Student: The binder covers a surface of strands and loops on a bacterial cupin type-2 domain-containing protein.

The target sequence is MKRILLATCLLMTVACNSKTSTAMQTTTEPVFGLGVPVSDNFTGAAWLRTLSAEPGYDCQIYNVTFAPSTRNYWHRHAVGQILLCTEGIGFYQEQGAPARRLIPGDVVNIPAGTIHWHGAAPDSRFTHIGITPEASRNQVEWLGEVTDEEYNRATE

The starting 66-residue minibinder is DKDIPDDDDLKEIRNLLEFKIEKYKNDEEMRKKYEMYKEYYKRFEAGELSNEELRKLFQILAGQMT

A model of the two together, with the target as the first chain:
């Protein structure tokens, strides 16, 4: 029998706002926050929150959340990008290679100039920290939509 | 998607604009981008950007971070 009662005690009546039935809903805010909607170069709903953009660091750090099945377009970074996966299940694919399944704790070092995409698995929200090193010269080139056919093949 | 930027959205846009302005202020190769971001910042602080302009500006500012 499934563990239906996530709250295993009567504390629900007093401190019930945090301890009961959370397994059936995943509406909680990501650890580093959801941020603002982004739509250009995404196939569906996604959000971005800036975590660090100090000019003297020449490095941008941000949190990105993808709705299930949502991914960004094919693109490349002149210097590269680092992903730190924190929540849910995602995929990362370099052009011409099989996709890599991503789970919390995974790190992706995306090489300079490498054409790729990343995003959420079909049935999971996906959240990662992104790091743009050498931000002053690390330009992005967007190269077109990752089609449903490409996505479905990659996430089989 | 939300149609109207809230206070958190505006704070993030301001932060990203300030980052871009500092990033390019001494970069002769990117002089046109520097001037563009300074003009956006002037209009942003004056309250002269429409909601549509704010959404488009955010997409421009966020493109490197996705």
């Amino acid at each position: 029998m499934k563990r239906i009662l996530l709250a295993t005690c009567l504390l629900m009546t007093v401190a019930c706002n945090s301890k009961t039935s959370t397994a059936m809903q995943t509406t909680t805010e990501p650890v580093f926050g959801l941020g603002v909607p982004v739509s250009d170069n995404f196939t569906g709903a996604a959000w971005l929150r800036t975590l660090s953009a100090e000019p003297g660091y020449d490095c941008q750090i941000y949190n990105v959340t993808f709705a299930p099945s949502t991914r960004n377009y094919w693109h490349r970074h002149a210097v590269g990008q680092i992903l730190l996966c924190t929540e849910g299940i995602g995929f990362y694919q370099e052009q011409g290679a099989p996709a890599r399944r991503l789970i919390p704790g995974d790190v992706v070092n995306i090489p300079a100039g490498t054409i790729h995409w990343h995003g959420a698995a079909p049935d999971s929200r996906f959240t990662h920290i992104g790091i743009t090193p050498e931000a002053s010269r690390n330009q992005v080139e967007w190269l077109g939509e990752v089609t449903d056919e490409e996505y479905n093949r990659a996430t089989e | 998607d939300k149609d109207i930027p809230d206070d958190d959205d505006l704070k993030e846009i301001r932060n990203l604009l300030e980052f871009k302005i500092e990033k390019y202020k001494n970069d002769e190769e990117m002089r046109k981008k520097y001037e563009m971001y300074k003009e956006y910042y002037k209009r942003f602080e004056a309250g002269e950007l429409s909601n549509e302009e704010l959404r488009k500006l955010f997409q421009i500012l966020a493109g490197q971070m996705t």

Tutor: Every structure and effect on binding here is computed, not measured. All swaps are in the binder, and each design is compared with the working design, the best so far.

Student: Take F19Y/T66K. F19, in the binder's first helix, touches target A53, E54, P55, Q60 and A135; terminal T66 meets target F42 and W142. How is binding affected?

Tutor: Predicted binding is essentially unaltered, so neither swap stays. K66 hydrogen-bonds to target D40's backbone, while Y19 loses target Q60 and A135, perhaps cancelling any gain.

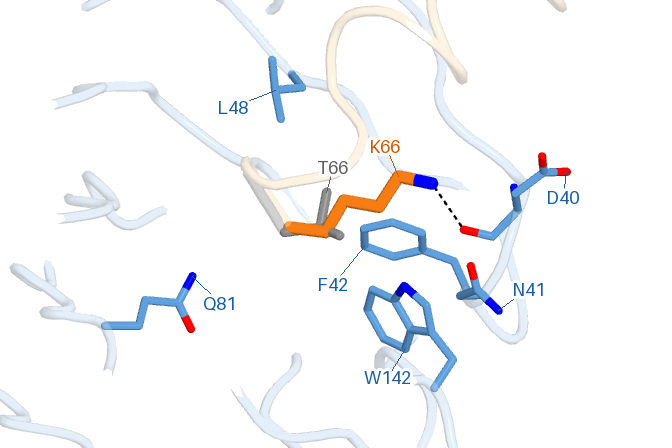
T66K near target D40, F42 and W142, with the old side chain gray, the new orange and target residues blue. The close-ups each come from a single predicted structure, whose polar contacts are dashed; the text follows the consensus of the predictions, so the two can differ.

Student: L16 rests on target T50, and F58, in the third helix, on target V36 and V38. Is L16I/F58D likely to strengthen binding?

Tutor: No, it probably weakens it. The binder cannot be placed reliably, though a charge against two valines is a plausible cause.

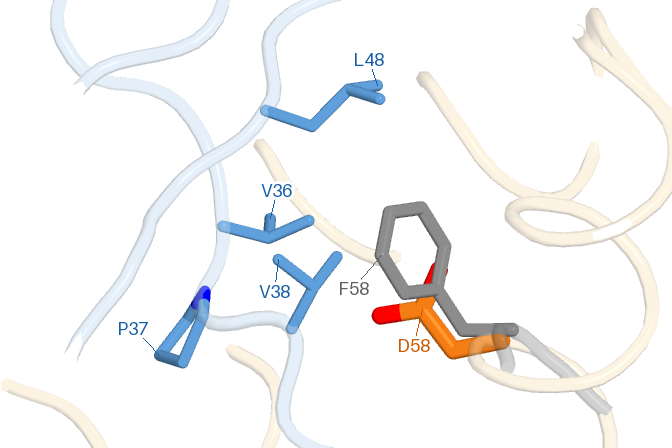
F58D overlaid on the earlier design's pose, near target V36, V38 and L48.

Student: Does D3Y/Q64D help or harm? D3, in the opening loop, has no lasting contact; Q64, in the third helix, touches target V140.

Tutor: It is predicted to help, and becomes the working design. Y3 lies against target V36 and P37, while D64 keeps target V140. The ring may cover exposed nonpolar surface, but either swap could be responsible.

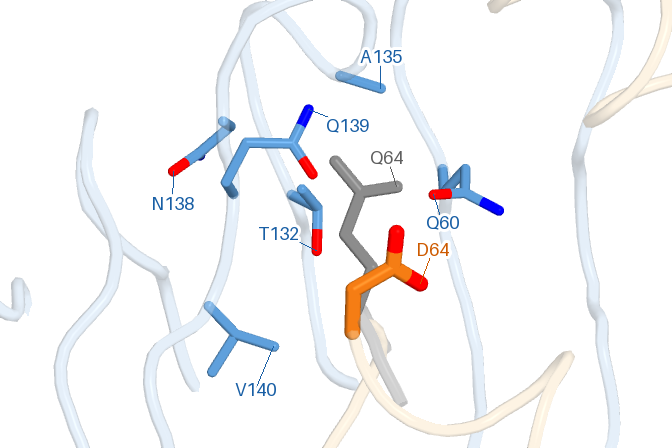
Q64D near target T132, Q139 and V140.

Student: L16 now grazes target T50 and Q60, while M65 sits against target L48, Q60 and Y62. After L16H/M65H, does the binder attach better?

Tutor: No, it is expected to attach less well, and its placement is uncertain. Polar, rigid histidines may substitute poorly for these hydrophobic side chains.

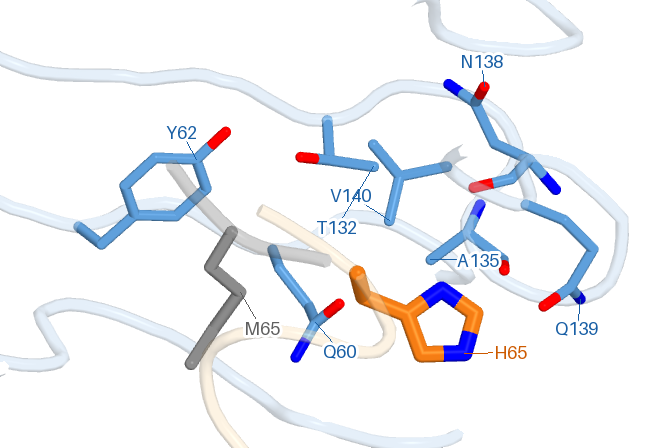
M65H overlaid on the earlier design's pose, near target Q60, Y62 and T132.

Student: E12 touches target R49 and hydrogen-bonds to target T50; Q59 bonds to the target backbone at P37, S39 and D40. Is E12A/Q59N tighter or looser?

Tutor: Far tighter in the prediction, so both swaps carry forward. A12 still touches target T50, the shorter N59 keeps those backbone bonds, and binder D6, D8 and D9 gain salt bridges to target R49. Smaller side chains may together let the binder settle more favorably.

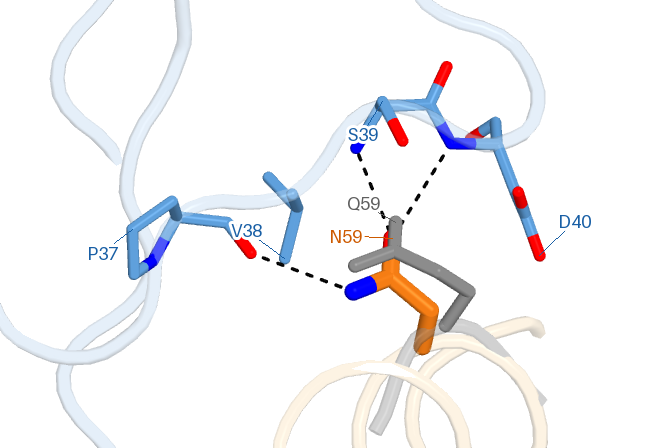
Q59N beside target P37, V38, S39 and D40.

Student: L16 now contacts target A53, and D64 hydrogen-bonds with target T132 and V140. Is L16M/D64L worse at binding?

Tutor: Yes, it is modelled as far worse. Both new side chains only skim the target, and position 64 loses its hydrogen bonds. That site may need a polar residue, although M16 could share the blame.

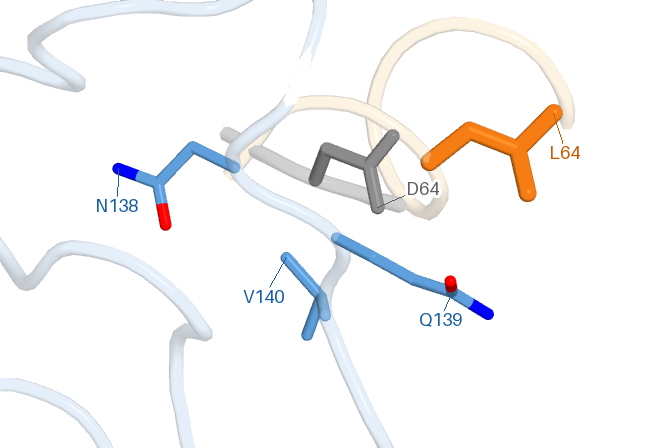
D64L beside target N138, Q139 and V140.

Student: Neither D1 nor the first helix's K20 holds a steady contact. What effect does D1S/K20Y have?

Tutor: A favorable one: predicted binding improves, making this the working design. S1 stays free, Y20 hydrogen-bonds to target Q60, and binder K23 gains bonds to the target backbone at A135 and N138. Tyrosine seems the likelier contributor, though it is not tested alone.

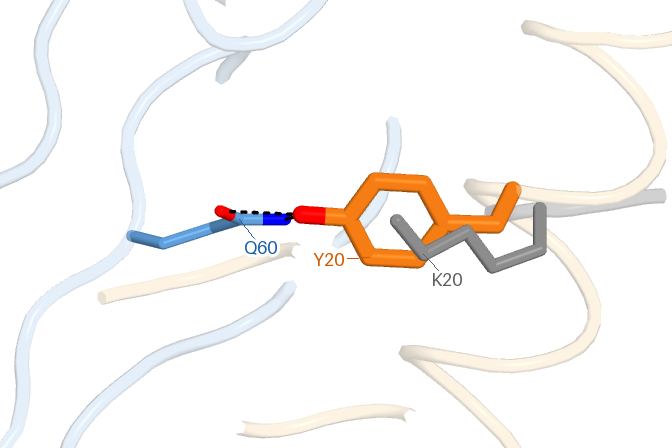
K20Y with target Q60.

Student: Is Y20Q/N59E likely to strengthen binding? It replaces the partners of target Q60 and of the target backbone around S39.

Tutor: No, it probably weakens it greatly. Q20 loses the bond to target Q60. E59 retains some backbone bonds but brings negative charge near target D40, which presumably repels it.

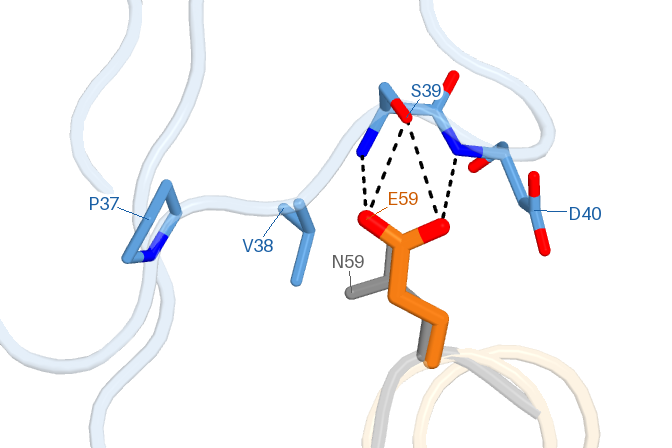
N59E near target S39 and D40.

Student: D6 pairs with target R49, and N59 holds that same backbone stretch. Does D6E/N59K help or harm?

Tutor: It harms predicted binding severely. E6 loses the salt bridge and K59 merely brushes the stretch. Even a charge opposite to target D40 seems a poor replacement for a short amide's hydrogen bonds.

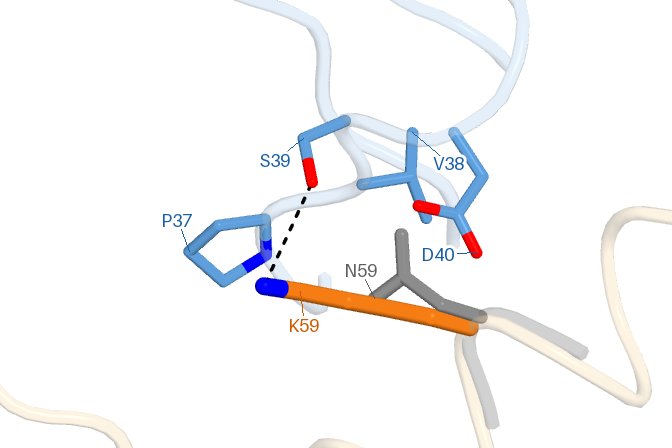
N59K alongside target P37 through D40.

Student: Y41, in the second helix, has no stable target contact, and D64 now only grazes target Q139 and V140. Does Y41K/D64E attach better?

Tutor: No, computed binding is about as before, so the working design stands. K41 makes no lasting contact either, and E64 keeps the same charge and light touch, which may explain the tolerance.

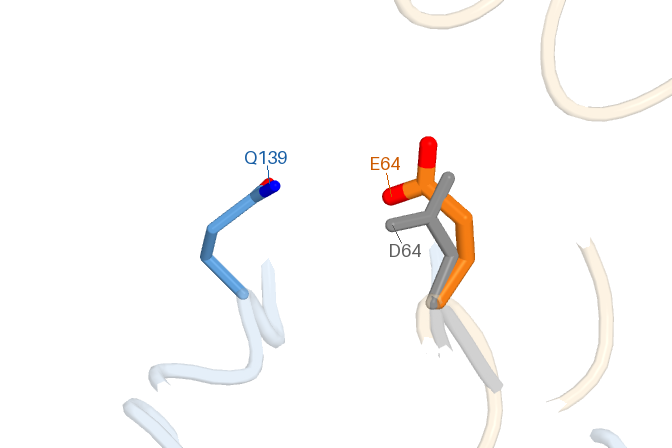
D64E with target Q139.

Student: K11 forms a salt bridge with target E54; R55 skims target V36 and P37. Is K11L/R55L tighter or looser?

Tutor: Neither; predicted affinity is similar, and the swaps are dropped. L55 settles against target P37, possibly offsetting the lost salt bridge.

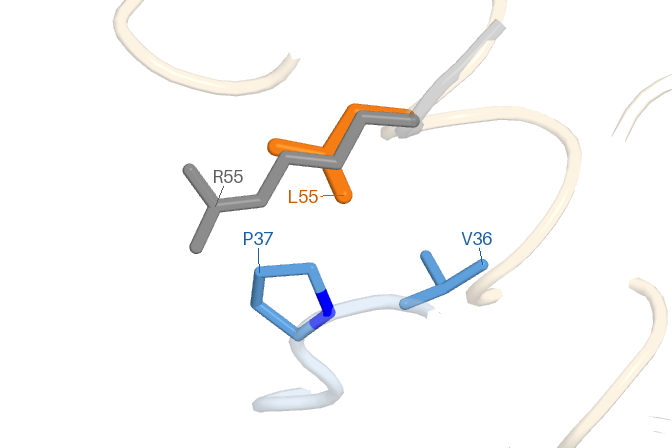
R55L beside target V36 and P37.

Student: F19 now lies against target P55, A135 and S136. Is F19L/R55A, which also trims that lightly touching arginine, worse at binding?

Tutor: Yes, it is predicted to be worse. L19 touches only target A53, and A55 has no steady partner. Leucine probably cannot span the surface an aromatic ring covers.

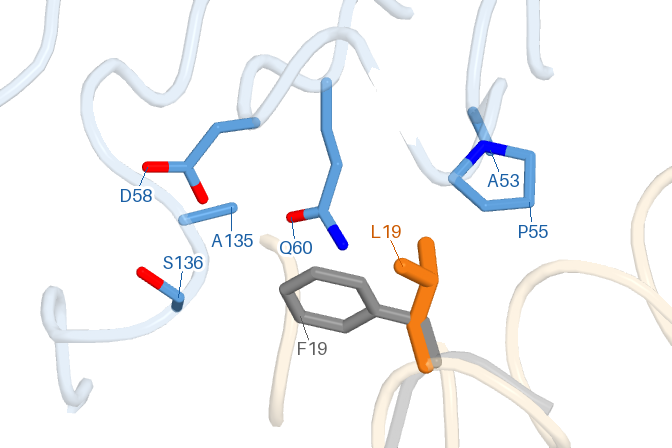
F19L near target A53, P55, A135 and S136.

Student: D9 touches target V36 and pairs with target R49; K23 hydrogen-bonds to target A135, N138 and Q139. How would you characterise D9T/K23A?

Tutor: Unfavorable: modelled binding suffers. T9 still touches target V36 and A23 touches target S136, but their predecessors' salt bridge and hydrogen bonds vanish. Either loss could matter.

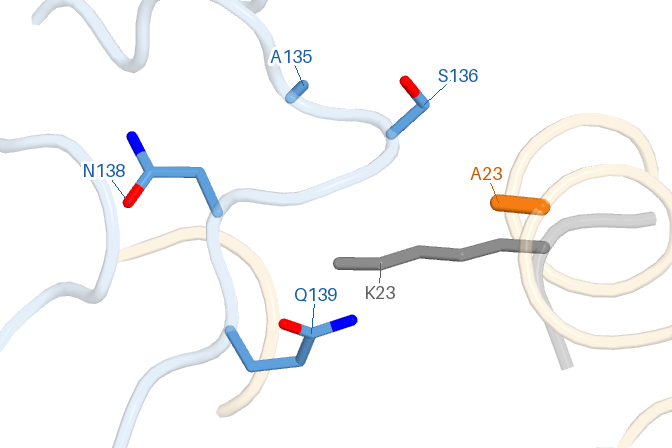
K23A near target A135, S136, N138 and Q139.

Student: F58 covers target V36, V38 and L48, while nearby A62 hardly reaches the latter two. Is F58D/A62L likely to strengthen binding?

Tutor: No, it probably weakens it sharply. L62 reaches target L48, but D58 only grazes target V36. Both designs containing F58D suffer, suggesting that this hydrophobic patch wants a nonpolar cover.

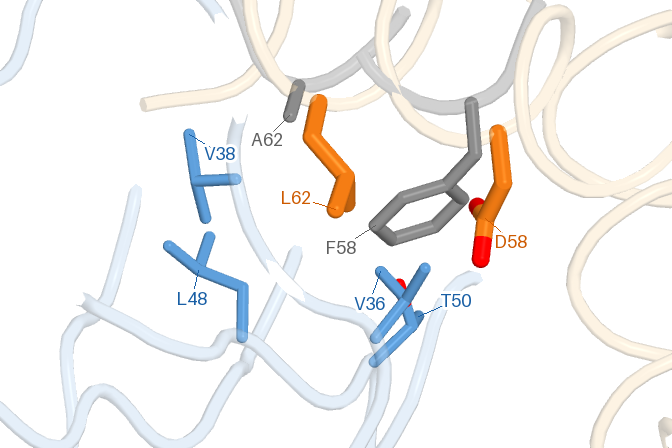
F58D/A62L near target V36, V38 and L48.

Student: Y20 bonds to target Q60; T66 touches target Y62 and bonds through its backbone to target Q81. Does Y20T/T66L help or harm?

Tutor: It is expected to harm binding. L66 adds contacts with target F42, L48 and W142, but T20 loses target Q60, and binder K23 loses some hydrogen bonds. Those losses apparently outweigh the extra packing.

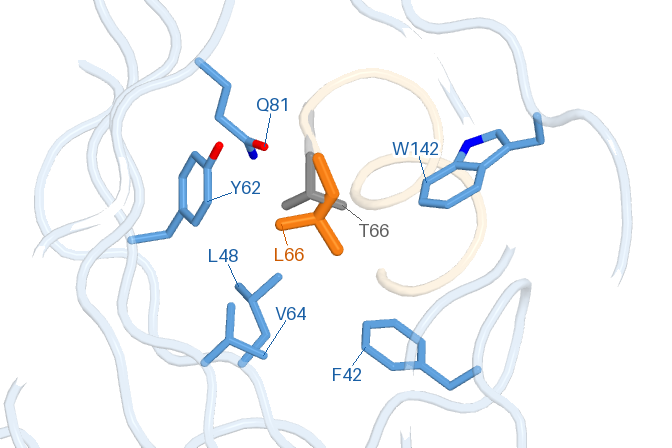
T66L among target F42, L48, Y62 and W142.

Student: M30, in a loop, brushes target Q139, and T66 rests on target Y62. Does M30K/T66I attach better?

Tutor: No, predicted binding is about the same, so neither is kept. I66 packs much as leucine does, while K30 has no steady contact and binder K23 and Y24 lose bonds to target Q139. Extra terminal bulk may offer little.

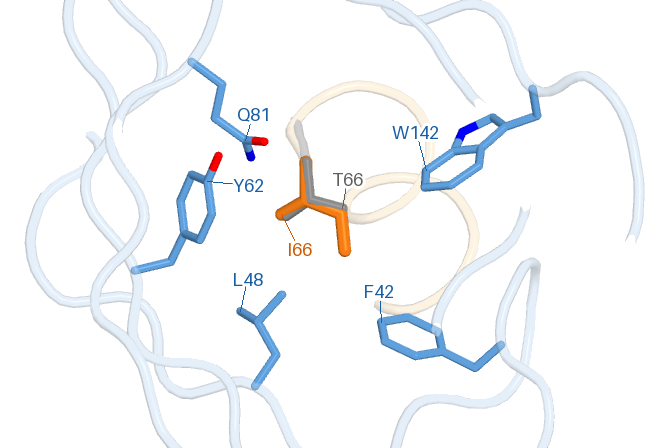
T66I among target F42, L48, Y62 and W142.

Student: N15 touches target A53 and P55 and bonds to target E54; G63's backbone bonds to target W142. Is N15W/G63V tighter or looser?

Tutor: Neither; computed affinity roughly matches the working design, which stays. W15 adds target S52 and V63 meets target D40, but binder N59 loses that aspartate and binder K11 its salt bridge. Gains and losses may balance.

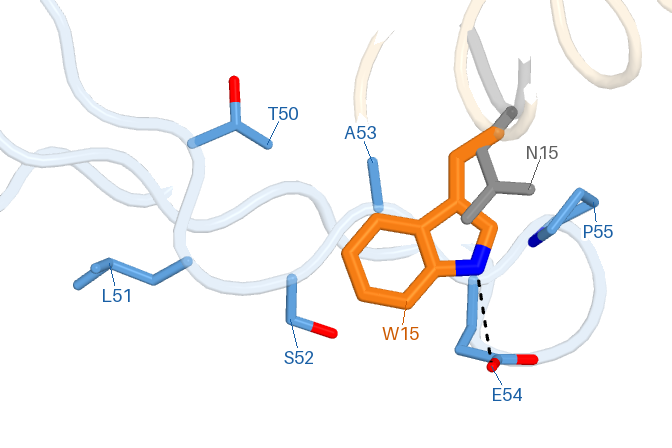
N15W along target S52, A53, E54 and P55.

Student: A12 sits on target T50, and K23 bonds to the target loop around N138. Is A12F/K23T worse at binding?

Tutor: Yes, the prediction is worse. F12 spreads across target T50 through A53, but T23 loses the hydrogen bonds, and binder D6 and D9 lose target R49. Bulk at position 12 may displace the helix, or losing lysine may suffice.

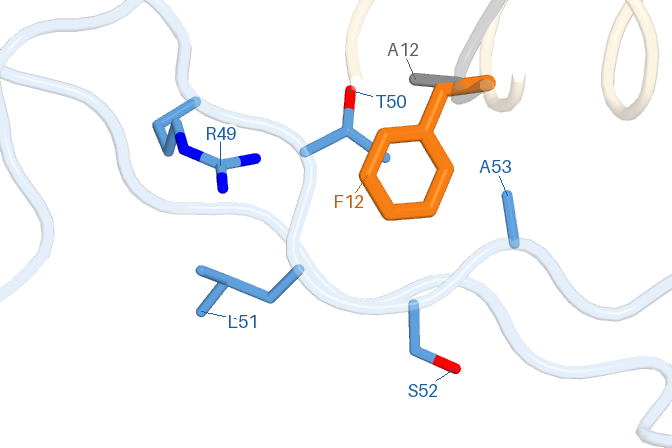
A12F along target R49 through A53.

Student: Which design ranks best overall?

Tutor: The one carrying D1S/D3Y/E12A/K20Y/Q59N/Q64D. It is predicted to bind far better than the start, with a confidently modelled interface.

Its sequence is SKYIPDDDDLKAIRNLLEFYIEKYKNDEEMRKKYEMYKEYYKRFEAGELSNEELRKLFNILAGDMT

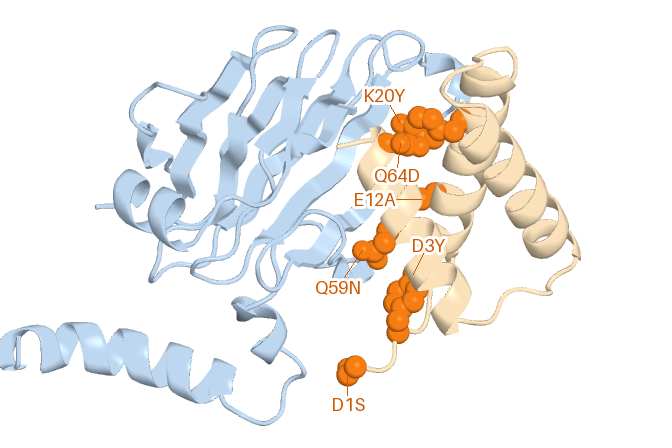
The final complex, with the target pale blue, the binder pale orange and side chains differing from the start as orange spheres.

Student: What does this target want from a binder?

Tutor: The predictions favor hydrophobic cover: Y3 and F58 around target V36, F19 on target P55, and M65 against target L48 and Y62. They also favor well-placed polar groups: a short amide at 59 for the target backbone, Y20 for target Q60, K23 for the target loop around N138, and aspartates at 6 and 9 for target R49. Position 12 seems best small, 64 accepts either acid, and 66 appears tolerant.

They disfavor charge at 58 or 59, leucine at 64, losing the rings at 19 or 20, and shortening K23. Since the swaps come in pairs, each single-position preference remains an inference.